# Nanobody variants against Carboxylesterase 2

The target is Carboxylesterase 2: MAEPVEIDRAAVRWTRQDEALPLLVLLHGYGSDERDLFSLVPFLPEGVTVASLPAPLGAPWPMPGRSWYPIDELERRDPASVTAAAEAVLRWLDAEAADAPSIALLGFSQGASVALQTAREDPARIAAVVNLSGYAAPGDLPGDAALRERRTPVFWGRGSRDDVIPPALIVHTAQWLPEHSELTGRVYPGLTHSVSEEELADVRRFLDGWLDGLQAPAPEDPLDG

The starting binder is a nanobody, numbered sequentially along its chain: QVQLVETGGGLVQPGGSLRLSCTASGFYLVLHDMNWVRQAPGKGLEWLSLIENLSTFASYADSVKGRFTISRDNAKNTLYLQMNSLQPDDTAVYFCARSKSNVGSRDVDALDHWGQGTQVTVSS

In silico complex, binder last:
């Protein structure tokens, strides 16, 4: 049985915290850290609190960054390791974001797979997911039935030349997400395992949709439409 | 004004190590794949390495694979190249350069902004 992993709460990077604002949680890729994705804040919507979490494990020496689950598990596709990371994110949310009015996750690569797994582990907790170059881990989870009913909004962006994510996982994710989400999906021609300005603009529009939904007006009178 | 400034070059003995830095200003490094390129005396430009904008994947030319390591610190707008096991034929001017698009091209014509370069000399 794998040991539980924990988010280092002192290392989390925050914009100005305001418990009345929706929370956007950033989950970085393998070998990166909480500072990398936090550098994207200028391109994300205003009107949210952003928290960028450090992954709980160190990357293998000599890489200085962090990892959500062991790198060699990419070859084994072990959902238990992804689940352990997702459980750490959920425990962090319980400790630091219990009162957030709505929570969305944004992840890149390994972090995106954790973001999806987190929504699968607690579908009611996660209002939207931005999946940048990640995948849905194979296997059934108890929360999947709830996702099929809720159809949580998910943005999935990936490059057409991404050689890092195995094709079998891309095919699985392409079959799985439409059944378990309200999917906004795009493949960016020529893009590798990376993020482009075009993709970030699409992400902003997706997140604006999440935020607009939180301000659902009273039933529109005929003038509102 | 987009600028890239390399530092850390110098004279080193064969087998030695150097770490190059490239500081960016006038743009957000996090939006761009970044590259190292070198030009040996009397030779053309040789692409060496690329790192994706979110620091999770890097690629290398065969000539440097295993000896050089590209890295970045997006919070400091800085790109790095760690060079180990240097040999006399590594003598060159080294440039950092920004990719036009995040498409993984190894073609130097796919790079839109370049630093001034820093000299590395490997000599006994």
């Amino acid at each position: 049985m794998a040991e539980p992993v924990e988010i280092d709460r002192a290392a989390v990077r925050w914009t100005r915290q305001d418990e009345a604002l929706p929370l956007l949680v950033l989950l970085h890729g393998y070998g990166s850290d909480e500072r990398d994705l936090f550098s994207l804040v200028p391109f994300l919507p205003e009107g949210v609190t952003v928290a960028s979490l450090p992954a709980p494990l160190g990357a293998p020496w000599p890489m200085p960054g962090r990892s959500w689950y062991p790198i060699d598990e990419l070859e084994r596709r072990d959902p238990a390791s992804v689940t352990a990371a997702a459980e750490a994110v959920l425990r962090w949310l319980d400790a630091e974001a219990a009162d957030a009015p709505s929570i969305a996750l944004l992840g890149f690569s390994q972090g995106a797979s954790v973001a999806l797994q987190t929504a699968r582990e607690d579908p009611a907790r996660i209002a939207a997911v931005v999946n940048l170059s990640g995948y849905a881990a194979p296997g059934d989870l108890p929360g999947d039935a709830a996702l099929r009913e809720r159809r949580t909004p998910v943005f999935w962006g990936r490059g057409s030349r991404d050689d890092v994510i195995p094709p079998a996982l891309i095919v699985h994710t392409a079959q799985w997400l439409p059944e378990h989400s309200e999917l906004t999906g795009r493949v960016y021609p020529g893009l590798t395992h990376s993020v482009s300005e075009e993709e970030l603009a699409d992400v902003r529009r997706f997140l604006d949709g999440w935020l607009d939904g939180l301000q659902a007006p009273a039933p529109e009178d005929p003038l509102d439409g | 004004q987009v600028q890239l400034v390399e530092t850390g070059g110098g004279l080193v003995q064969p087998g030695g190590s150097l770490r190059l830095s490239c500081t960016a200003s006038g743009f957000y490094l996090v939006l761009h794949d970044m590259n190292w390129v070198r030009q040996a005396p009397g030779k053309g430009l040789e692409w060496l390495s690329l790192i994706e904008n979110l620091s999770t994947f890097a690629s290398y030319a065969d000539s440097v694979k295993g000896r050089f390591t590209i890295s970045r610190d997006n919070a400091k707008n800085t790109l790095y190249l760690q060079m180990n096991s240097l040999q006399p034929d590594d003598t060159a001017v080294y440039f950092c350069a920004r990719s036009k698009s995040n498409v993984g091209s190894r073609d130097v014509d796919a790079l839109d902004h370049w630093g001034q370069g820093t000299q590395v000399t490997v000599s006994s």

All structures and binding effects described here are computed, not measured.

## CDR2 and CDR1 side chains

The first mutant, Leu54Asp, replaces a CDR2 leucine that rests against target Leu37, Phe108 and Val195. Think of it as a predicted downgrade to binding. The mutant cannot be placed reliably on the target, probably because a charge is costly to bury among hydrophobic side chains. The starting design remains the template, the best design so far, on which each edit is made.

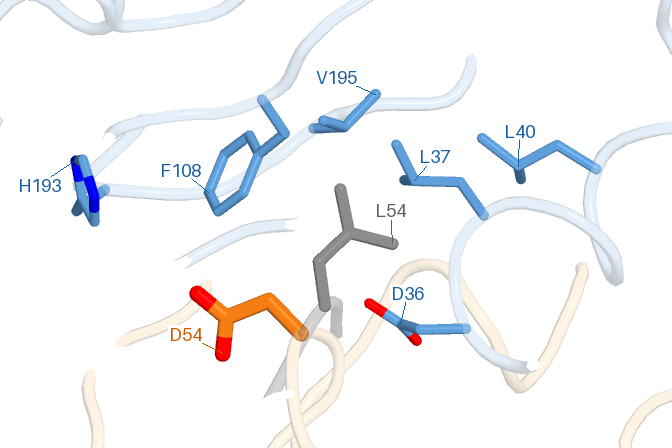
Leu54Asp near target Leu37, Phe108 and Val195, with the old side chain gray, the new one orange and target residues blue. Here and below, any dashes link polar atoms that lie close in one sampled model; the text counts only contacts that most of the models share.

His32Tyr changes a CDR1 residue that has no stable contact with the target. For this variant, the predicted affinity holds steady. The tyrosine only grazes target Glu197, which suggests a peripheral position, and the template keeps histidine.

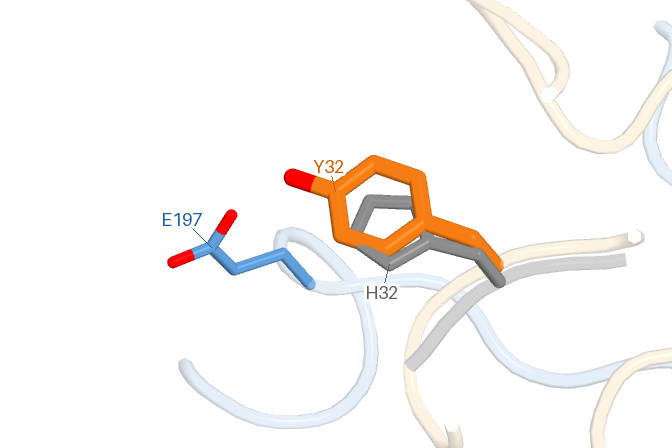
His32Tyr beside target Glu197.

## CDR2 positions 56 and 57, and CDR3

Thr56Asn alters a CDR2 threonine lying against target Gly29, Tyr30 and Phe108. Modelled recognition of the target is poorer than in the template. No dependable binding mode emerges; the short amide may fit this spot less well than threonine does.

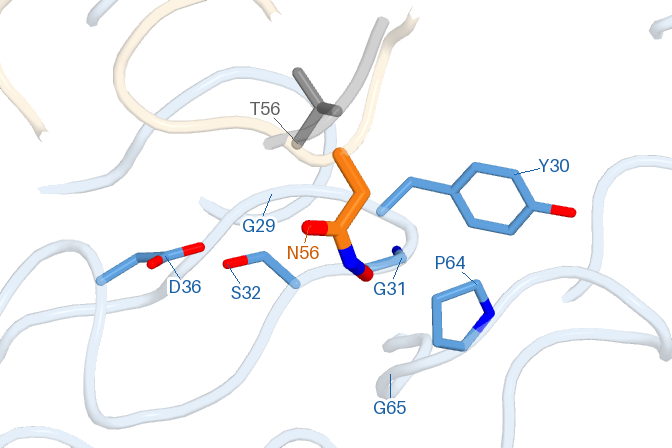
Thr56Asn with target Gly29, Tyr30, Ser32 and Asp36.

In CDR3, Gly104Tyr replaces a glycine that just brushes target Thr192. When it is introduced into the template, binding is predicted to weaken. The geometry of the complex becomes uncertain, perhaps because the loop lacks room for a ring.

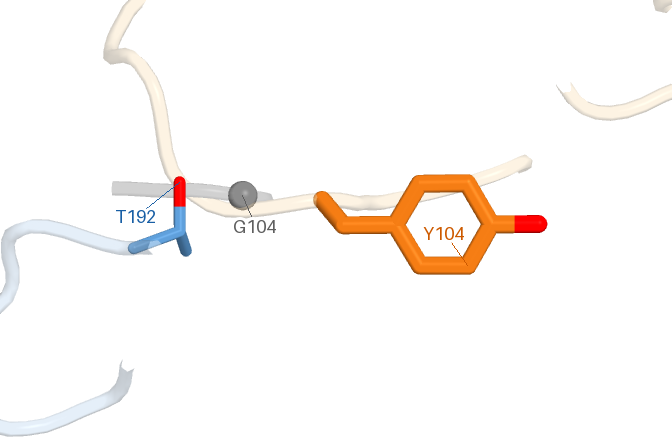
Gly104Tyr beside target Thr192.

Thr56Phe puts an aromatic ring in place of the threonine that meets target Gly29, Tyr30 and Phe108. Relative to the template, it makes the computed interaction weaker. The mutant finds no convincing placement, and a broad, rigid ring may be too bulky here.

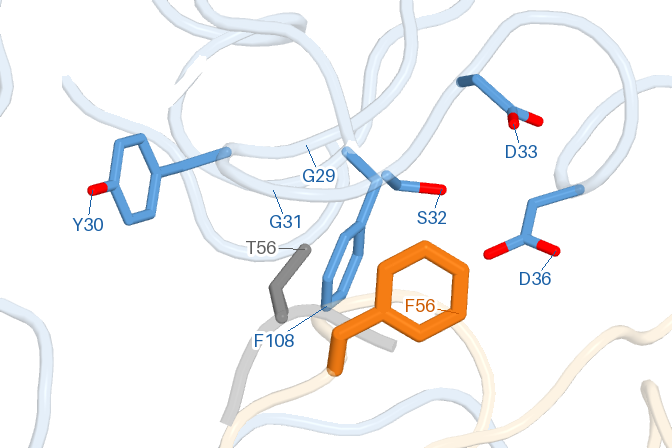
Thr56Phe laid onto the template's pose, near target Gly29, Tyr30 and Phe108.

Gly104Gln gives the glycine near target Thr192 a flexible, polar side chain. Think of this edit as an expected downgrade to binding. The binding mode is unresolved, as with tyrosine, suggesting that glycine's small size or backbone freedom matters.

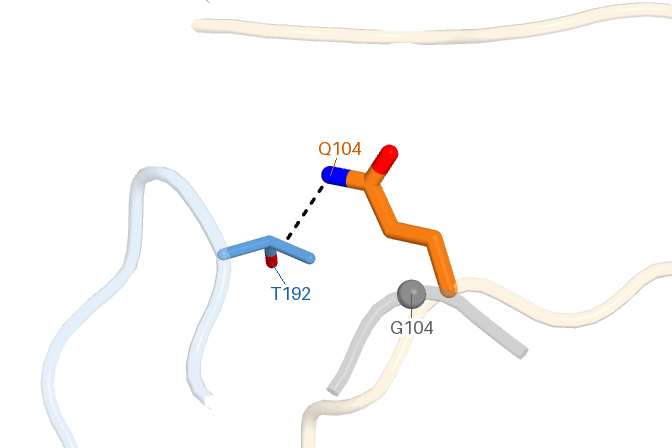
Gly104Gln beside target Thr192.

Phe57Ile swaps a CDR2 ring that makes no lasting target contact for a branched aliphatic group. The predicted affinity improves. Ile57 settles against target Val164 and His193, a surface that its compact shape probably reaches more easily. The edit joins the template.

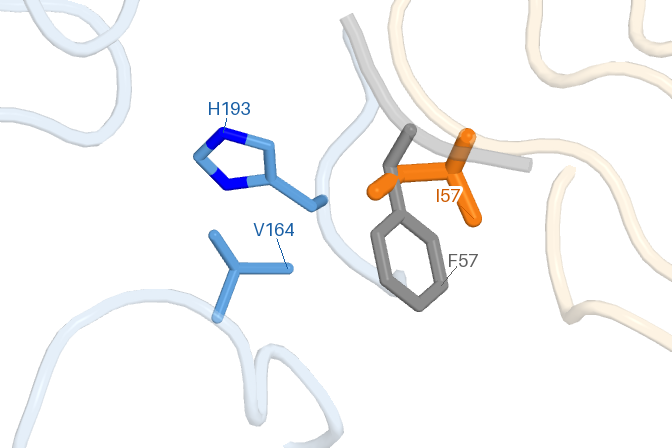
Phe57Ile with target Val164 and His193.

Thr56Gln edits a threonine that, in this template, only skims target Tyr30, Phe108 and His193. Modelled recognition improves over the template, and the edit is carried forward. Gln56 lightly touches target Ser32 and Asp36, while binder Ser55 gains packing against target Phe108 and His193 and a hydrogen bond to the His193 backbone. Longer than asparagine and more flexible than phenylalanine, glutamine may let the loop seat better, although those two were tried without Ile57.

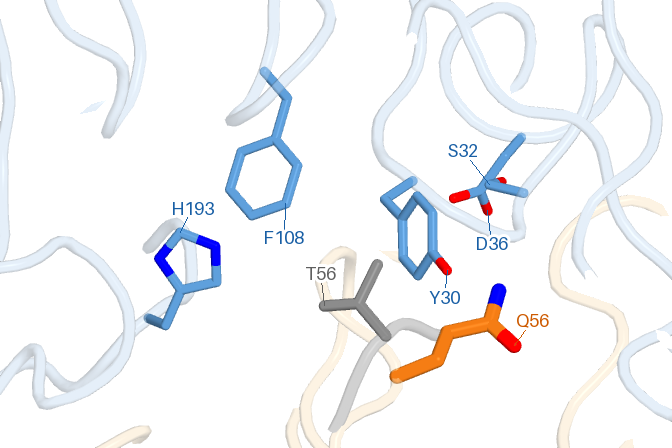
Thr56Gln with target Tyr30, Ser32, Asp36, Phe108 and His193.

Asn102Tyr changes a CDR3 residue that shares a backbone hydrogen bond with target Thr192 and also bonds to the backbone of target Val195. With this edit in the template, predicted binding is greatly weakened. No reliable complex results, plausibly because the large ring disrupts a close approach between the chains.

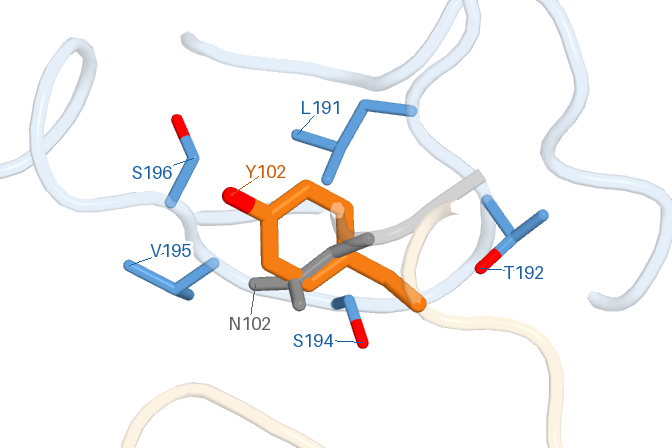
Asn102Tyr with target Thr192, Ser194 and Val195.

## CDR2 positions 53 to 55, and neighbouring CDR1

Asn53Ser shortens a CDR2 side chain that hydrogen-bonds to target Ser194 and the backbone of target Val195. Relative to the template, it makes the computed interaction much stronger, and it is kept. Ser53 itself hardly reaches Ser194, but the binder shifts. Its Leu54 backbone now bonds to target Ser32, and its Leu31 meets target Leu40. Binder Val30 moves from target Ser39 and Leu40 to Asp36, and binder Tyr28 leaves target Pro42. The smaller residue seems to permit a better overall fit that outweighs the lost bonds.

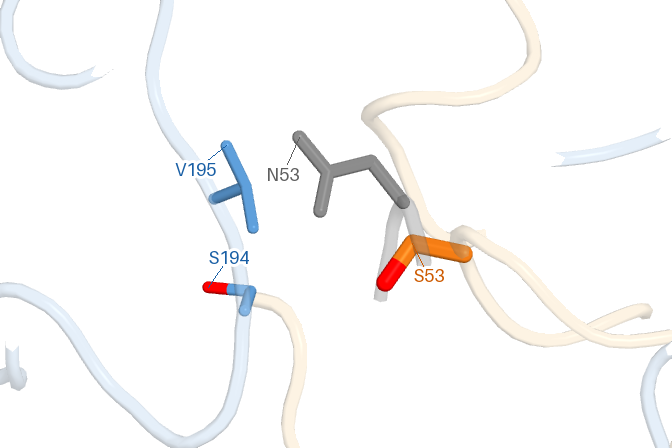
Asn53Ser with target Ser194 and Val195.

Ser55Ile enlarges a serine that now sits against target Ser32 and bonds through its backbone to target Asp36. Think of it as a major predicted downgrade to binding. The mutant has no well-defined position, and a branched hydrophobic group probably crowds this polar spot.

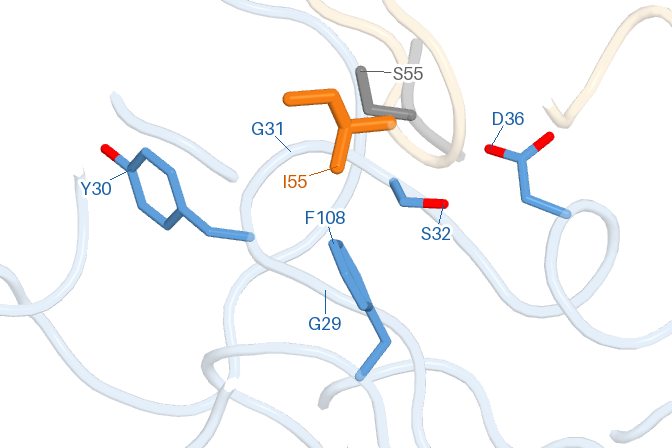
Ser55Ile with target Ser32, Asp36 and Phe108.

Leu54Glu replaces the leucine that contacts target Phe108 and Val195 and bonds through its backbone to target Ser32. The predicted affinity declines sharply. As with aspartate, no trustworthy placement is found, so the charge is a likelier problem than side-chain length.

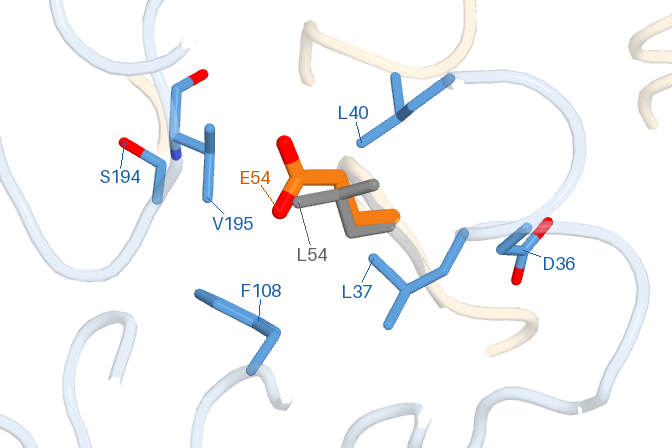
Leu54Glu laid onto the template's pose, near target Leu37, Phe108 and Val195.

In CDR1, Val30Trp replaces the valine resting on target Asp36. Modelled recognition is far poorer than in the template. The tryptophan lies across target Ser39, Leu40 and Phe43, and contacts also appear elsewhere, including binder Tyr28 with target Glu197. However, binder Leu31 loses target Leu40, and binder Ser55 loses its backbone bond to target Asp36. The ring may displace contacts worth more than those it adds.

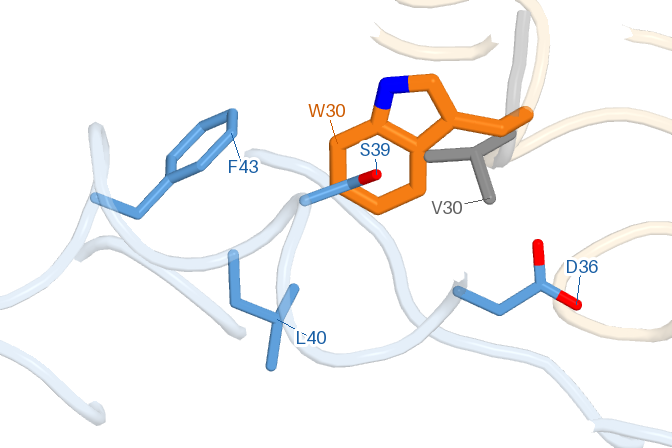
Val30Trp with target Asp36, Ser39, Leu40 and Phe43.

Ser53Ile changes the serine in light contact with target Ser194. When it enters the template, binding is expected to be much weaker. Ile53 presses against Ser194, so the contacts alone do not explain the drop. Added bulk may undo the fit that serine allows.

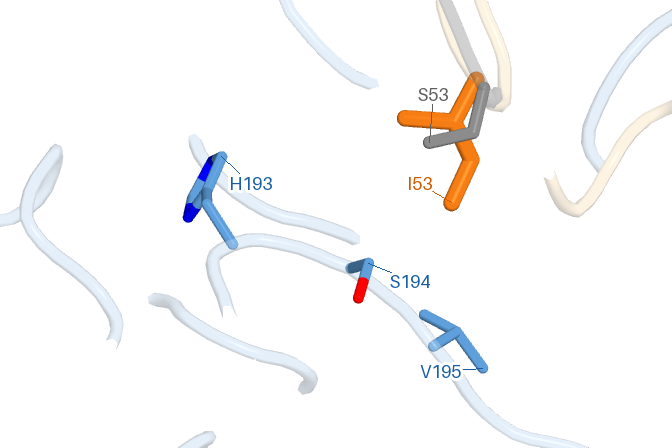
Ser53Ile with target His193, Ser194 and Val195.

Leu54Met substitutes an unbranched hydrophobic residue for the leucine that touches target Phe108 and Val195 and bonds to target Ser32. The computed interaction is neither clearly stronger nor weaker than the template's. Met54 keeps the packing but not the backbone bond. Binder Ser55 and Gln56 lose their bonds to target Asp36, while binder Ser53 and Gln56 gain bonds to target Ser194 and Asp33, respectively. The preserved hydrophobic contact probably explains the tolerance, and the template keeps leucine.

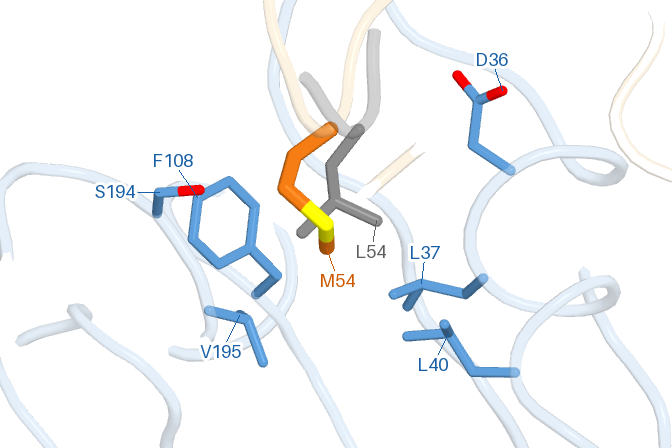
Leu54Met with target Asp36, Phe108, Ser194 and Val195.

## The whole interface

The best design, Asn53Ser+Thr56Gln+Phe57Ile, has a confidently modelled interface and is predicted to bind far better than the start: QVQLVETGGGLVQPGGSLRLSCTASGFYLVLHDMNWVRQAPGKGLEWLSLIESLSQIASYADSVKGRFTISRDNAKNTLYLQMNSLQPDDTAVYFCARSKSNVGSRDVDALDHWGQGTQVTVSS

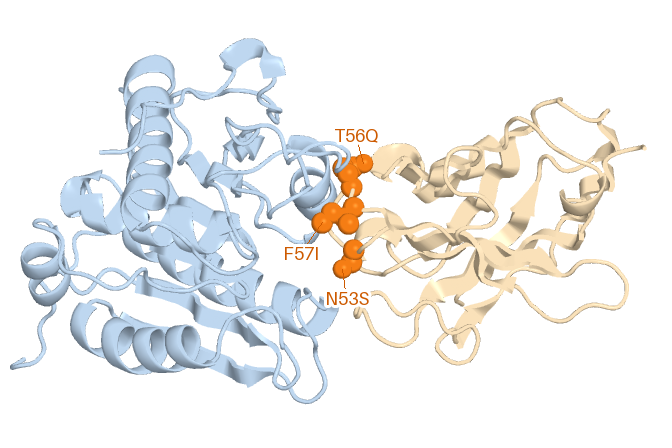
The whole complex, with the target pale blue, the binder pale orange and the side chains of Asn53Ser+Thr56Gln+Phe57Ile as orange spheres.

The predictions favor an interface centred on CDR2. Binder position 54 needs a hydrophobic side chain, leucine or methionine, against target Phe108 and Val195, flanked by small serines at 53 and 55. Glutamine suits position 56, where in the best design it bonds to target Gly31 and Asp36 and lies against Pro64. Isoleucine suits 57, which there rests on target Gly31 and Met63. Target Asp36 is a polar hub, also engaging the binder's Ser55 backbone, its framework Asn74 and, by a salt bridge, its Arg72.

Around this core, the predictions favor keeping binder Asn102 against target Thr192 and Ser194, glycine at 104 and a compact valine at 30, beside the Leu31 that covers target Leu40 and Leu200. They disfavor acidic residues at 54, isoleucine at 53 or 55, asparagine or phenylalanine at 56, large rings at 30 or 102, and tyrosine or glutamine at 104. Side chains that let the loops seat well appear to matter more than those that merely add contacts of their own.